Researcher: What surface does this antibody Fv cover on its target, the cyanobacterial hydrogenase maturation factor HypA?

Target: MHELSLMEAVRDQALAAARAEGARRIAAISLRVGELSGVEVEALRFAFPVVMAGTIAAAAELRIDLEPAECHCAVCEAPFPAPDGCCDCPRCGTISRRLLRGRDLRLLALEVE

Starting design: VH: QVQLVQSGAEVKKPGSSVKVSCKASGGNFFFYAYSWVRQAPGQGLEWMGGIVPYLDTINYAQKFQGRVTITADESTSTAYMELSSLRSEDTAVYYCARDLDLLPSRPDGLAVWGQGTLVTVSS VL: AIRMTQSPSSVSASVGDRVTITCRASQGDPDYLAWYQQKPGRAPKLLISTADGSISGVPSRFSGGGSGRGFTLTISSLQLEDFATYYCQQSFDYPWTFGQGTKVEIK

This is the structural model for those sequences.
């Protein structure tokens, strides 16, 4: 399952960041998940306690912020919303090939103690 | 914690090809973006292309289109860059580098760098 | 492709000086730039990312600024270990281009 392995990558990133700050416990992990990332949010939530068990994040809260997709129109030189990955520029009709956001998974923040 | 270890220096003749490897340690290879950047002696940095294994996407700088091939092997956690039809102008240090974020749609910054691989093209 | 032009090409400075390096994009509307430090014989080191948040291990004397097509890297009080070459990089449009570099040297 990709979401289990992906959560392990998040764990490793979070633990490295916490160690760099000298933290002894992680209270919360905030993720941003792009709507076009192909990641199933509920599968991430299911994997979280399993992956964090036995770490300084074992009691942490998982917070997920869904990120809408946006494309850039080279003709209009402006971003536009791309719901469901529809990259037709609403102003000029040009099909964009430049996705600005909405495919990424990013560790936004840690709350540490 | 994460290290990128590249293959050793190479000396090549004009017209040949070189393939440089970049092995990622510390796991999570599949979910990051990897870029290849070169630096000719005394010159600046030049982005050649990159790969995101999870998304199965590859992008090349137009200057290198047709001569460069970037691949990844998840089972060995290794990225590769192959440059063909070598010229003396391709003499450079070739770096692999990993992006800061997971699954990036565009790089936020190349946070982890390999040690570099000197490729010398001489007749 | 977007050309990134850095200025100055080099600067001679003393320890404790404030140093500002400028990077300008030829086109497009990049929101942020990444900045790198490189010492001779070493791989570049990321100083400023386009992402939110600080980068672990980077001193607070390094700051990025600017908007539109003009961006700056500022070193508020130059230290001995800061004598190096600095590069900006845009990731707004392919290919991800670097500036030509700015060498910071001891006066």
């Amino acid at each position: 399952m990709h979401e289990l392995s992906l959560m392990e990558a998040v764990r490793d990133q979070a633990l490295a960041a916490a160690r760099a700050e000298g933290a002894r416990r992680i209270a919360a992990i905030s993720l941003r998940v792009g709507e076009l990332s192909g990641v199933e949010v509920e599968a991430l939530r299911f994997a979280f306690p399993v992956v964090m068990a036995g770490t300084i994040a074992a009691a942490a809260e998982l917070r997920i912020d869904l990120e809408p997709a946006e494309c850039h129109c080279a003709v209009c030189e402006a971003p536009f919303p791309a719901p469901d990955g529809c990259c037709d520029c609403p102003r000029c009709g040009t099909i964009s090939r430049r996705l600005l956001r909405g495919r990424d998974l990013r560790l936004l923040a840690l709350e540490v103690e | 914690q994460v290290q990128l270890v590249q293959s050793g220096a190479e000396v090549k003749k004009p017209g040949s090809s070189v393939k440089v490897s970049c092995k990622a340690s510390g796991g999570n290879f599949f979910f990051y973006a990897y870029s290849w950047v070169r630096q000719a002696p005394g010159q600046g940095l030049e982005w050649m292309g990159g790969i995101v294994p999870y998304l199965d996407t590859i992008n090349y700088a137009q200057k290198f289109q047709g001569r460069v091939t970037i691949t990844a092997d998840e089972s060995t956690s290794t990225a590769y860059m192959e440059l063909s039809s070598l010229r003396s102008e391709d003499t450079a240090v070739y770096y692999c580098a990993r992006d800061l974020d997971l699954l990036p749609s565009r790089p936020d910054g190349l946070a982890v760098w390999g040690q570099g691989t000197l490729v010398t093209v001489s007749s | 492709a977007i050309r990134m032009t850095q200025s100055p090409s080099s600067v001679s400075a003393s320890v404790g000086d404030r140093v500002t390096i400028t990077c300008r994009a030829s086109q497009g509307d990049p929101d942020y730039l990444a900045w790198y430090q490189q010492k001779p014989g070493r791989a570049p080191k990321l100083l400023i990312s386009t992402a939110d948040g600080s980068i672990s291990g980077v001193p607070s004397r390094f700051s990025g600024g600017g908007s539109g097509r003009g961006f700056t890297l500022t070193i508020s009080s130059l230290q001995l270990e800061d004598f190096a070459t600095y590069y900006c990089q845009q990731s707004f449009d392919y290919p991800w281009t670097f500036g030509q570099g700015t060498k910071v040297e001891i006066k």

Modeller: It covers the N-terminal helix, around Leu6 and Ala9, and a neighbouring loop and strand ending near Arg106. Numbering is sequential along each chain, not an antibody scheme. Every structure and outcome here is computed, not measured.

Researcher: What does heavy-chain Phe31Asp/Leu55Arg with light-chain Gly53Ser do?

Modeller: The modelled interface improves, making this mutant the parent. In CDR-H1, Phe31 lies against target Ser5 and Leu6. Asp31 keeps the Leu6 contact and hydrogen-bonds to target His2 and Ser5, which plausibly suits the polar start of the helix. In CDR-H2, Arg55 rests on target Arg103 despite their like charges, whereas leucine only grazes it. Light-chain position 53 makes no lasting contact. The credit cannot be divided.

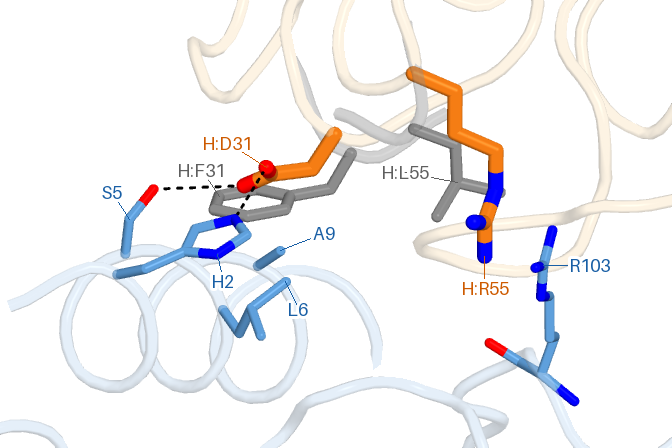
Heavy-chain Phe31Asp/Leu55Arg near target His2, Ser5, Leu6 and Arg103, with old side chains gray, new ones orange and target residues blue. Dashes in these pictures mark polar contacts in a single prediction; some don't hold up in repeat predictions, and the text doesn't count them.

Researcher: And heavy-chain Leu102Phe/Leu103Phe with light-chain Asp93Ser?

Modeller: Predicted affinity is far lower, with no reliable placement of the antibody. In the parent, both CDR-H3 leucines touch target Leu6. Heavy-chain Leu102 also meets target Ala9 and pairs backbones with target Leu105. Rings may fit poorly there, but serine also forfeits light-chain Asp93's salt bridge to target Arg98.

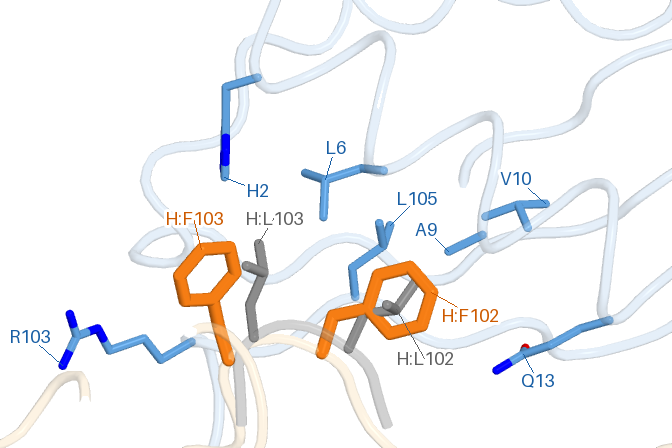
Heavy-chain Leu102Phe/Leu103Phe near target Leu6, Ala9 and Leu105.

Researcher: What about heavy-chain Arg55Pro with light-chain Phe92Ser?

Modeller: That comes out far behind in the prediction, and the binding pose is uncertain. The parent's Phe92, in CDR-L3, covers target His72, Arg98 and Leu100, probably too much surface for serine. Proline could also distort CDR-H2.

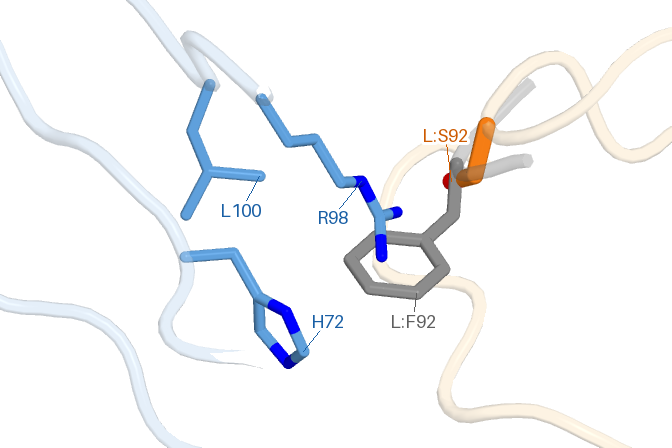
Light-chain Phe92Ser near target His72, Arg98 and Leu100.

Researcher: Light-chain Asp93Gln alone?

Modeller: It is predicted to bind more weakly. The CDR-L3 salt bridge to target Arg98 disappears, and neutral glutamine merely brushes that arginine. The negative charge appears to matter.

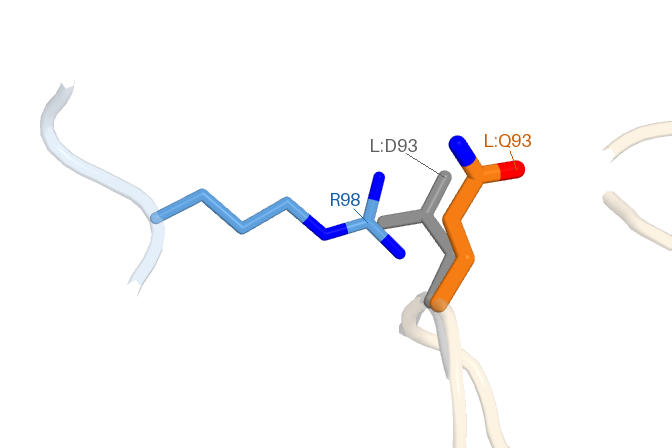
Light-chain Asp93Gln beside target Arg98.

Researcher: How does heavy-chain Asp101Asn/Pro104Ser fare?

Modeller: Predicted affinity is much higher, and both edits carry forward. Asp101, in CDR-H3, forms a salt bridge with target Arg106 but sits close to target Asp104. Asn101 gives up the bridge, touches both residues still and hydrogen-bonds to Asp104. Relieving repulsion likely outweighs the lost bridge. Serine, like proline, hardly reaches Asp104, but it could contribute by loosening the loop.

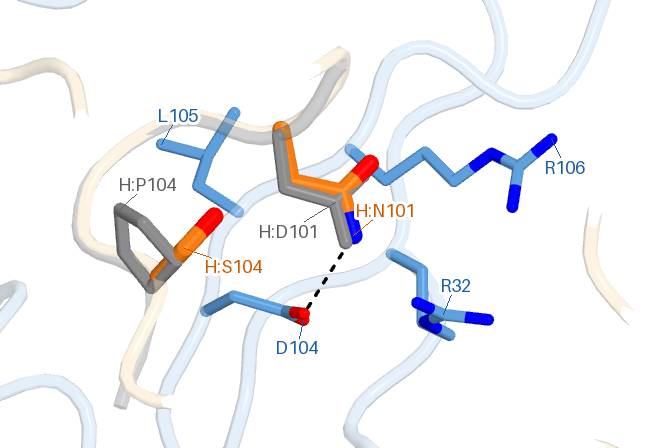
Heavy-chain Asp101Asn/Pro104Ser near target Asp104, Leu105 and Arg106.

Researcher: What happens with heavy-chain Val52Leu?

Modeller: This mutant comes out ahead in the prediction and becomes the parent. Neither side chain holds a contact with the target, so the effect is presumably indirect, through the shape of CDR-H2. Heavy-chain Arg55 gains a hydrogen bond to the target Ser37 backbone, and the heavy-chain Leu100 backbone bonds to target Gln13, though some light-chain contacts go.

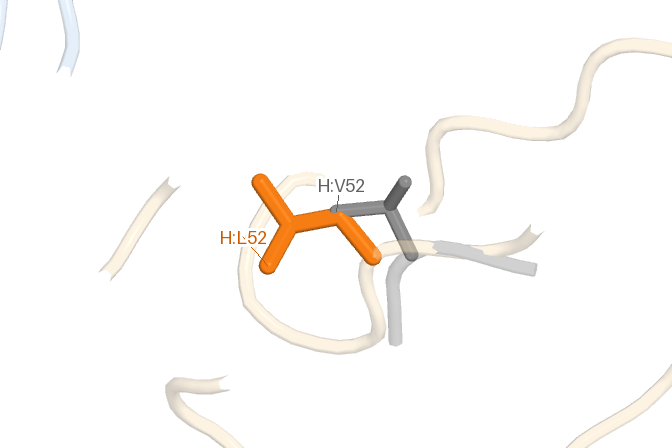
Heavy-chain Val52Leu, with no target residue near enough to draw.

Researcher: And heavy-chain Asn28Glu/Arg106Ile with light-chain Phe92Trp?

Modeller: The modelled interface deteriorates sharply. In CDR-H1, Glu28 loses asparagine's hydrogen bonds to target Ser5 and brings a negative charge near target Glu8. In CDR-H3, Ile106 only skims target Leu100, on which the arginine rests. Trp92 touches more of the target than the parent's phenylalanine, so the heavy-chain edits look likelier causes, though neither is isolated.

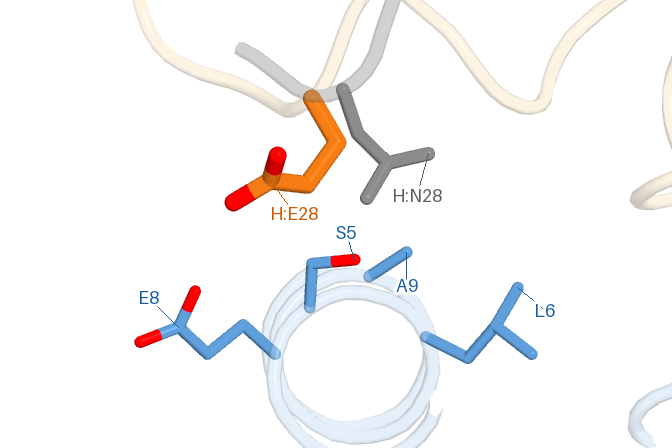
Heavy-chain Asn28Glu near target Ser5, Glu8 and Ala9.

Researcher: What if heavy-chain Leu102Phe/Leu103Phe comes with light-chain Phe92Leu?

Modeller: It is predicted to bind far more weakly. The rings reach further, Phe102 to target Val10 and Gln13, and Phe103 to target Ser37 and Val39. But the antibody shifts, losing the backbone pairing with target Leu105 and CDR-H1 hydrogen bonds to target His2 and Ser5. Light-chain Leu92 trades target His72 for Arg98. Extra bulk may displace the loop.

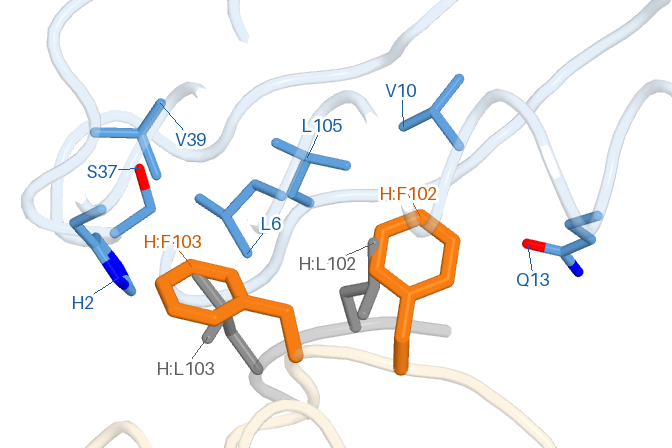
Heavy-chain Leu102Phe/Leu103Phe near target Leu6, Val10, Gln13, Val39 and Leu105.

Researcher: Heavy-chain Leu103Tyr/Ser104Val with light-chain Tyr32Met?

Modeller: The combination is predicted to be severely damaging, and no dependable complex emerges. In the parent, heavy-chain Ser104 and light-chain Tyr32 make only glancing contact with the target, while heavy-chain Leu103 sits on target Leu6. Crowding by tyrosine there is plausible but unproven.

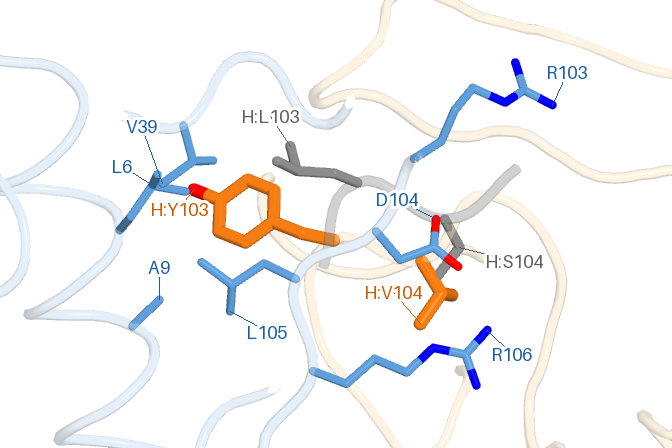
Heavy-chain Leu103Tyr/Ser104Val near target Leu6, Val39 and Asp104.

Researcher: How about heavy-chain Arg55Tyr with light-chain Asp52Thr?

Modeller: Predicted affinity is lower. Tyr55 lies against target Ser37 and Arg103 but lacks arginine's hydrogen bonds to their backbones, and heavy-chain Asn101 loses its bond to target Asp104. Light-chain position 52 stays off the target, so I suspect the loss of a long hydrogen-bond donor.

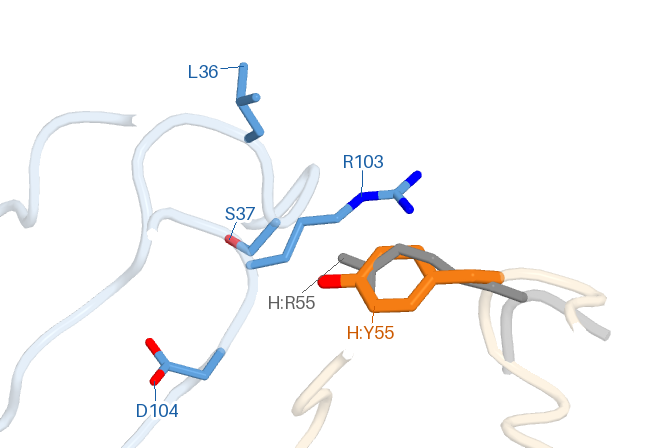
Heavy-chain Arg55Tyr near target Ser37 and Arg103.

Researcher: What follows from heavy-chain Asn28Ser/Phe30Ile with light-chain Ile55Gln?

Modeller: The set is predicted to be advantageous and joins the parent. Ser28 keeps the hydrogen bonds to target Ser5 while giving up contact with Ala9. The other edited positions have no persistent target contact, before or after. Heavy-chain Tyr54 gains a hydrogen bond to target His2, which heavy-chain Leu103 now touches too. The loops may settle better, but no single edit can claim that.

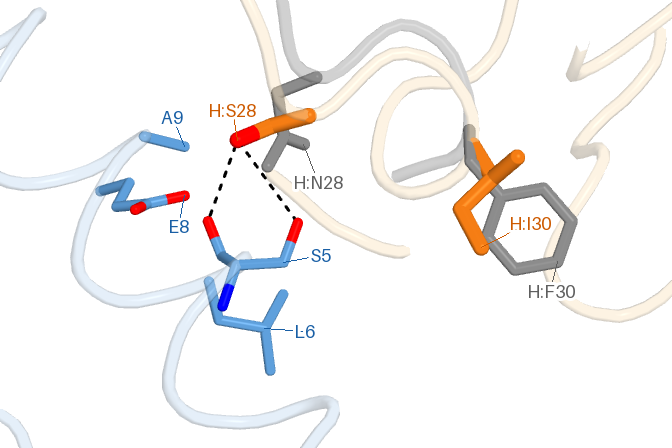
Heavy-chain Asn28Ser/Phe30Ile near target Ser5, Glu8 and Ala9.

Researcher: And heavy-chain Ser104Phe?

Modeller: It falls far behind in the prediction. The ring presses on target Asp104, which serine scarcely reaches. The contacts do not fully explain the loss, though a hydrophobic ring could deprive that carboxylate of water or strain CDR-H3.

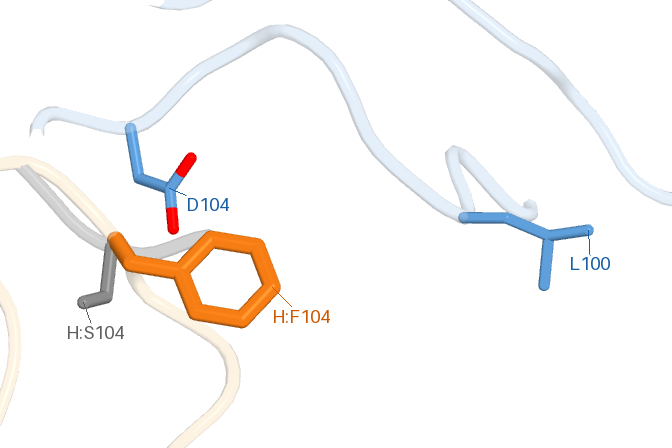
Heavy-chain Ser104Phe near target Leu100 and Asp104.

Researcher: Light-chain Ser56Met?

Modeller: It is predicted to be tolerated, with essentially no change, so the parent stays. In CDR-L2, methionine settles on target Ala17, which serine only grazes, while heavy-chain Arg106 loses a hydrogen bond to the target Leu100 backbone. Packing at this edge seems to add little.

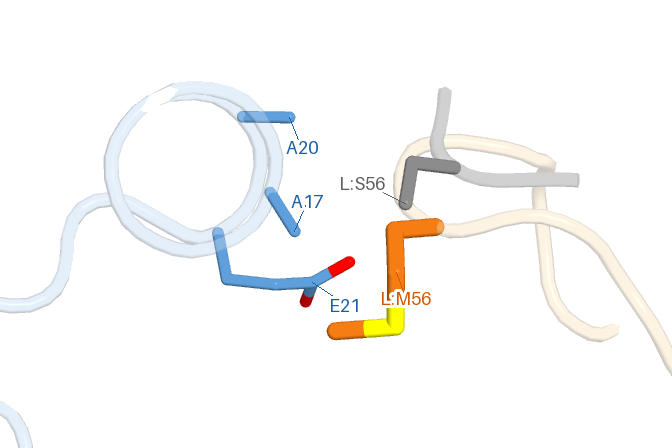
Light-chain Ser56Met near target Ala17 and Ala20.

Researcher: What about heavy-chain Tyr54Leu/Leu102Phe/Arg106Ala?

Modeller: The modelled interface deteriorates greatly. Leu54 touches target His2 but cannot hydrogen-bond as tyrosine does, and Ala106 loses arginine's hold on target Leu100. Phe102 keeps the backbone pairing with target Leu105 and adds contacts with target Val10 and Gln13, so the lost polar contacts may matter as much as the ring.

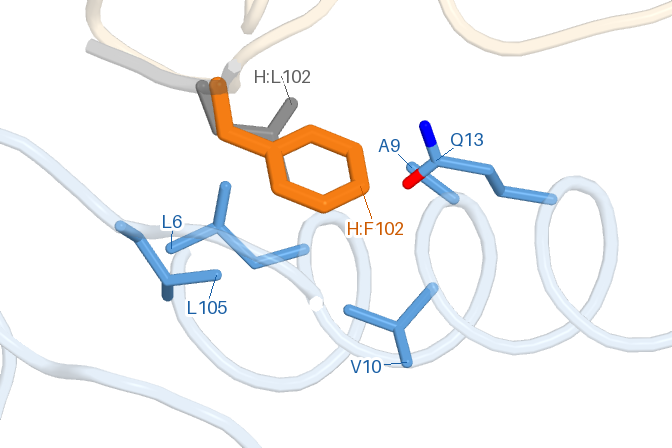
Heavy-chain Leu102Phe near target Leu6, Ala9, Val10, Gln13 and Leu105.

Researcher: Which design is best overall?

Modeller: The one with heavy-chain Asn28Ser/Phe30Ile/Phe31Asp/Val52Leu/Leu55Arg/Asp101Asn/Pro104Ser and light-chain Gly53Ser/Ile55Gln. It is predicted to bind much more tightly than the starting design, with a confidently modelled interface.

Final design: VH: QVQLVQSGAEVKKPGSSVKVSCKASGGSFIDYAYSWVRQAPGQGLEWMGGILPYRDTINYAQKFQGRVTITADESTSTAYMELSSLRSEDTAVYYCARDLNLLSSRPDGLAVWGQGTLVTVSS VL: AIRMTQSPSSVSASVGDRVTITCRASQGDPDYLAWYQQKPGRAPKLLISTADSSQSGVPSRFSGGGSGRGFTLTISSLQLEDFATYYCQQSFDYPWTFGQGTKVEIK

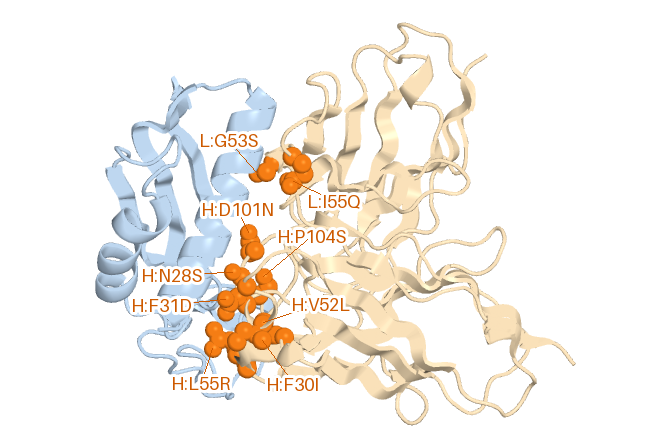
The final complex, with the target pale blue, the binder pale orange and side chains that differ from the start as orange spheres.

Researcher: So what does this target want from a binder?

Modeller: The predictions favor heavy-chain Leu102 and Leu103 against target Leu6, with Leu102 pairing backbones with target Leu105. Around them, they favor polar heavy-chain side chains: Ser28, Asp31 and Tyr54 for target Ser5 and His2, Arg55 and Arg106 for target backbone, and neutral Asn101 beside target Asp104. The light chain supplies an aromatic at 92 over target His72 and an acid at 93 for target Arg98.

They disfavor bulk at heavy-chain 104 and losing that light-chain acid. Less certainly, because those edits come in combinations, they disfavor rings at heavy-chain 102 and 103 and acids facing target Glu8 or Asp104. More contact alone does not mean higher predicted affinity.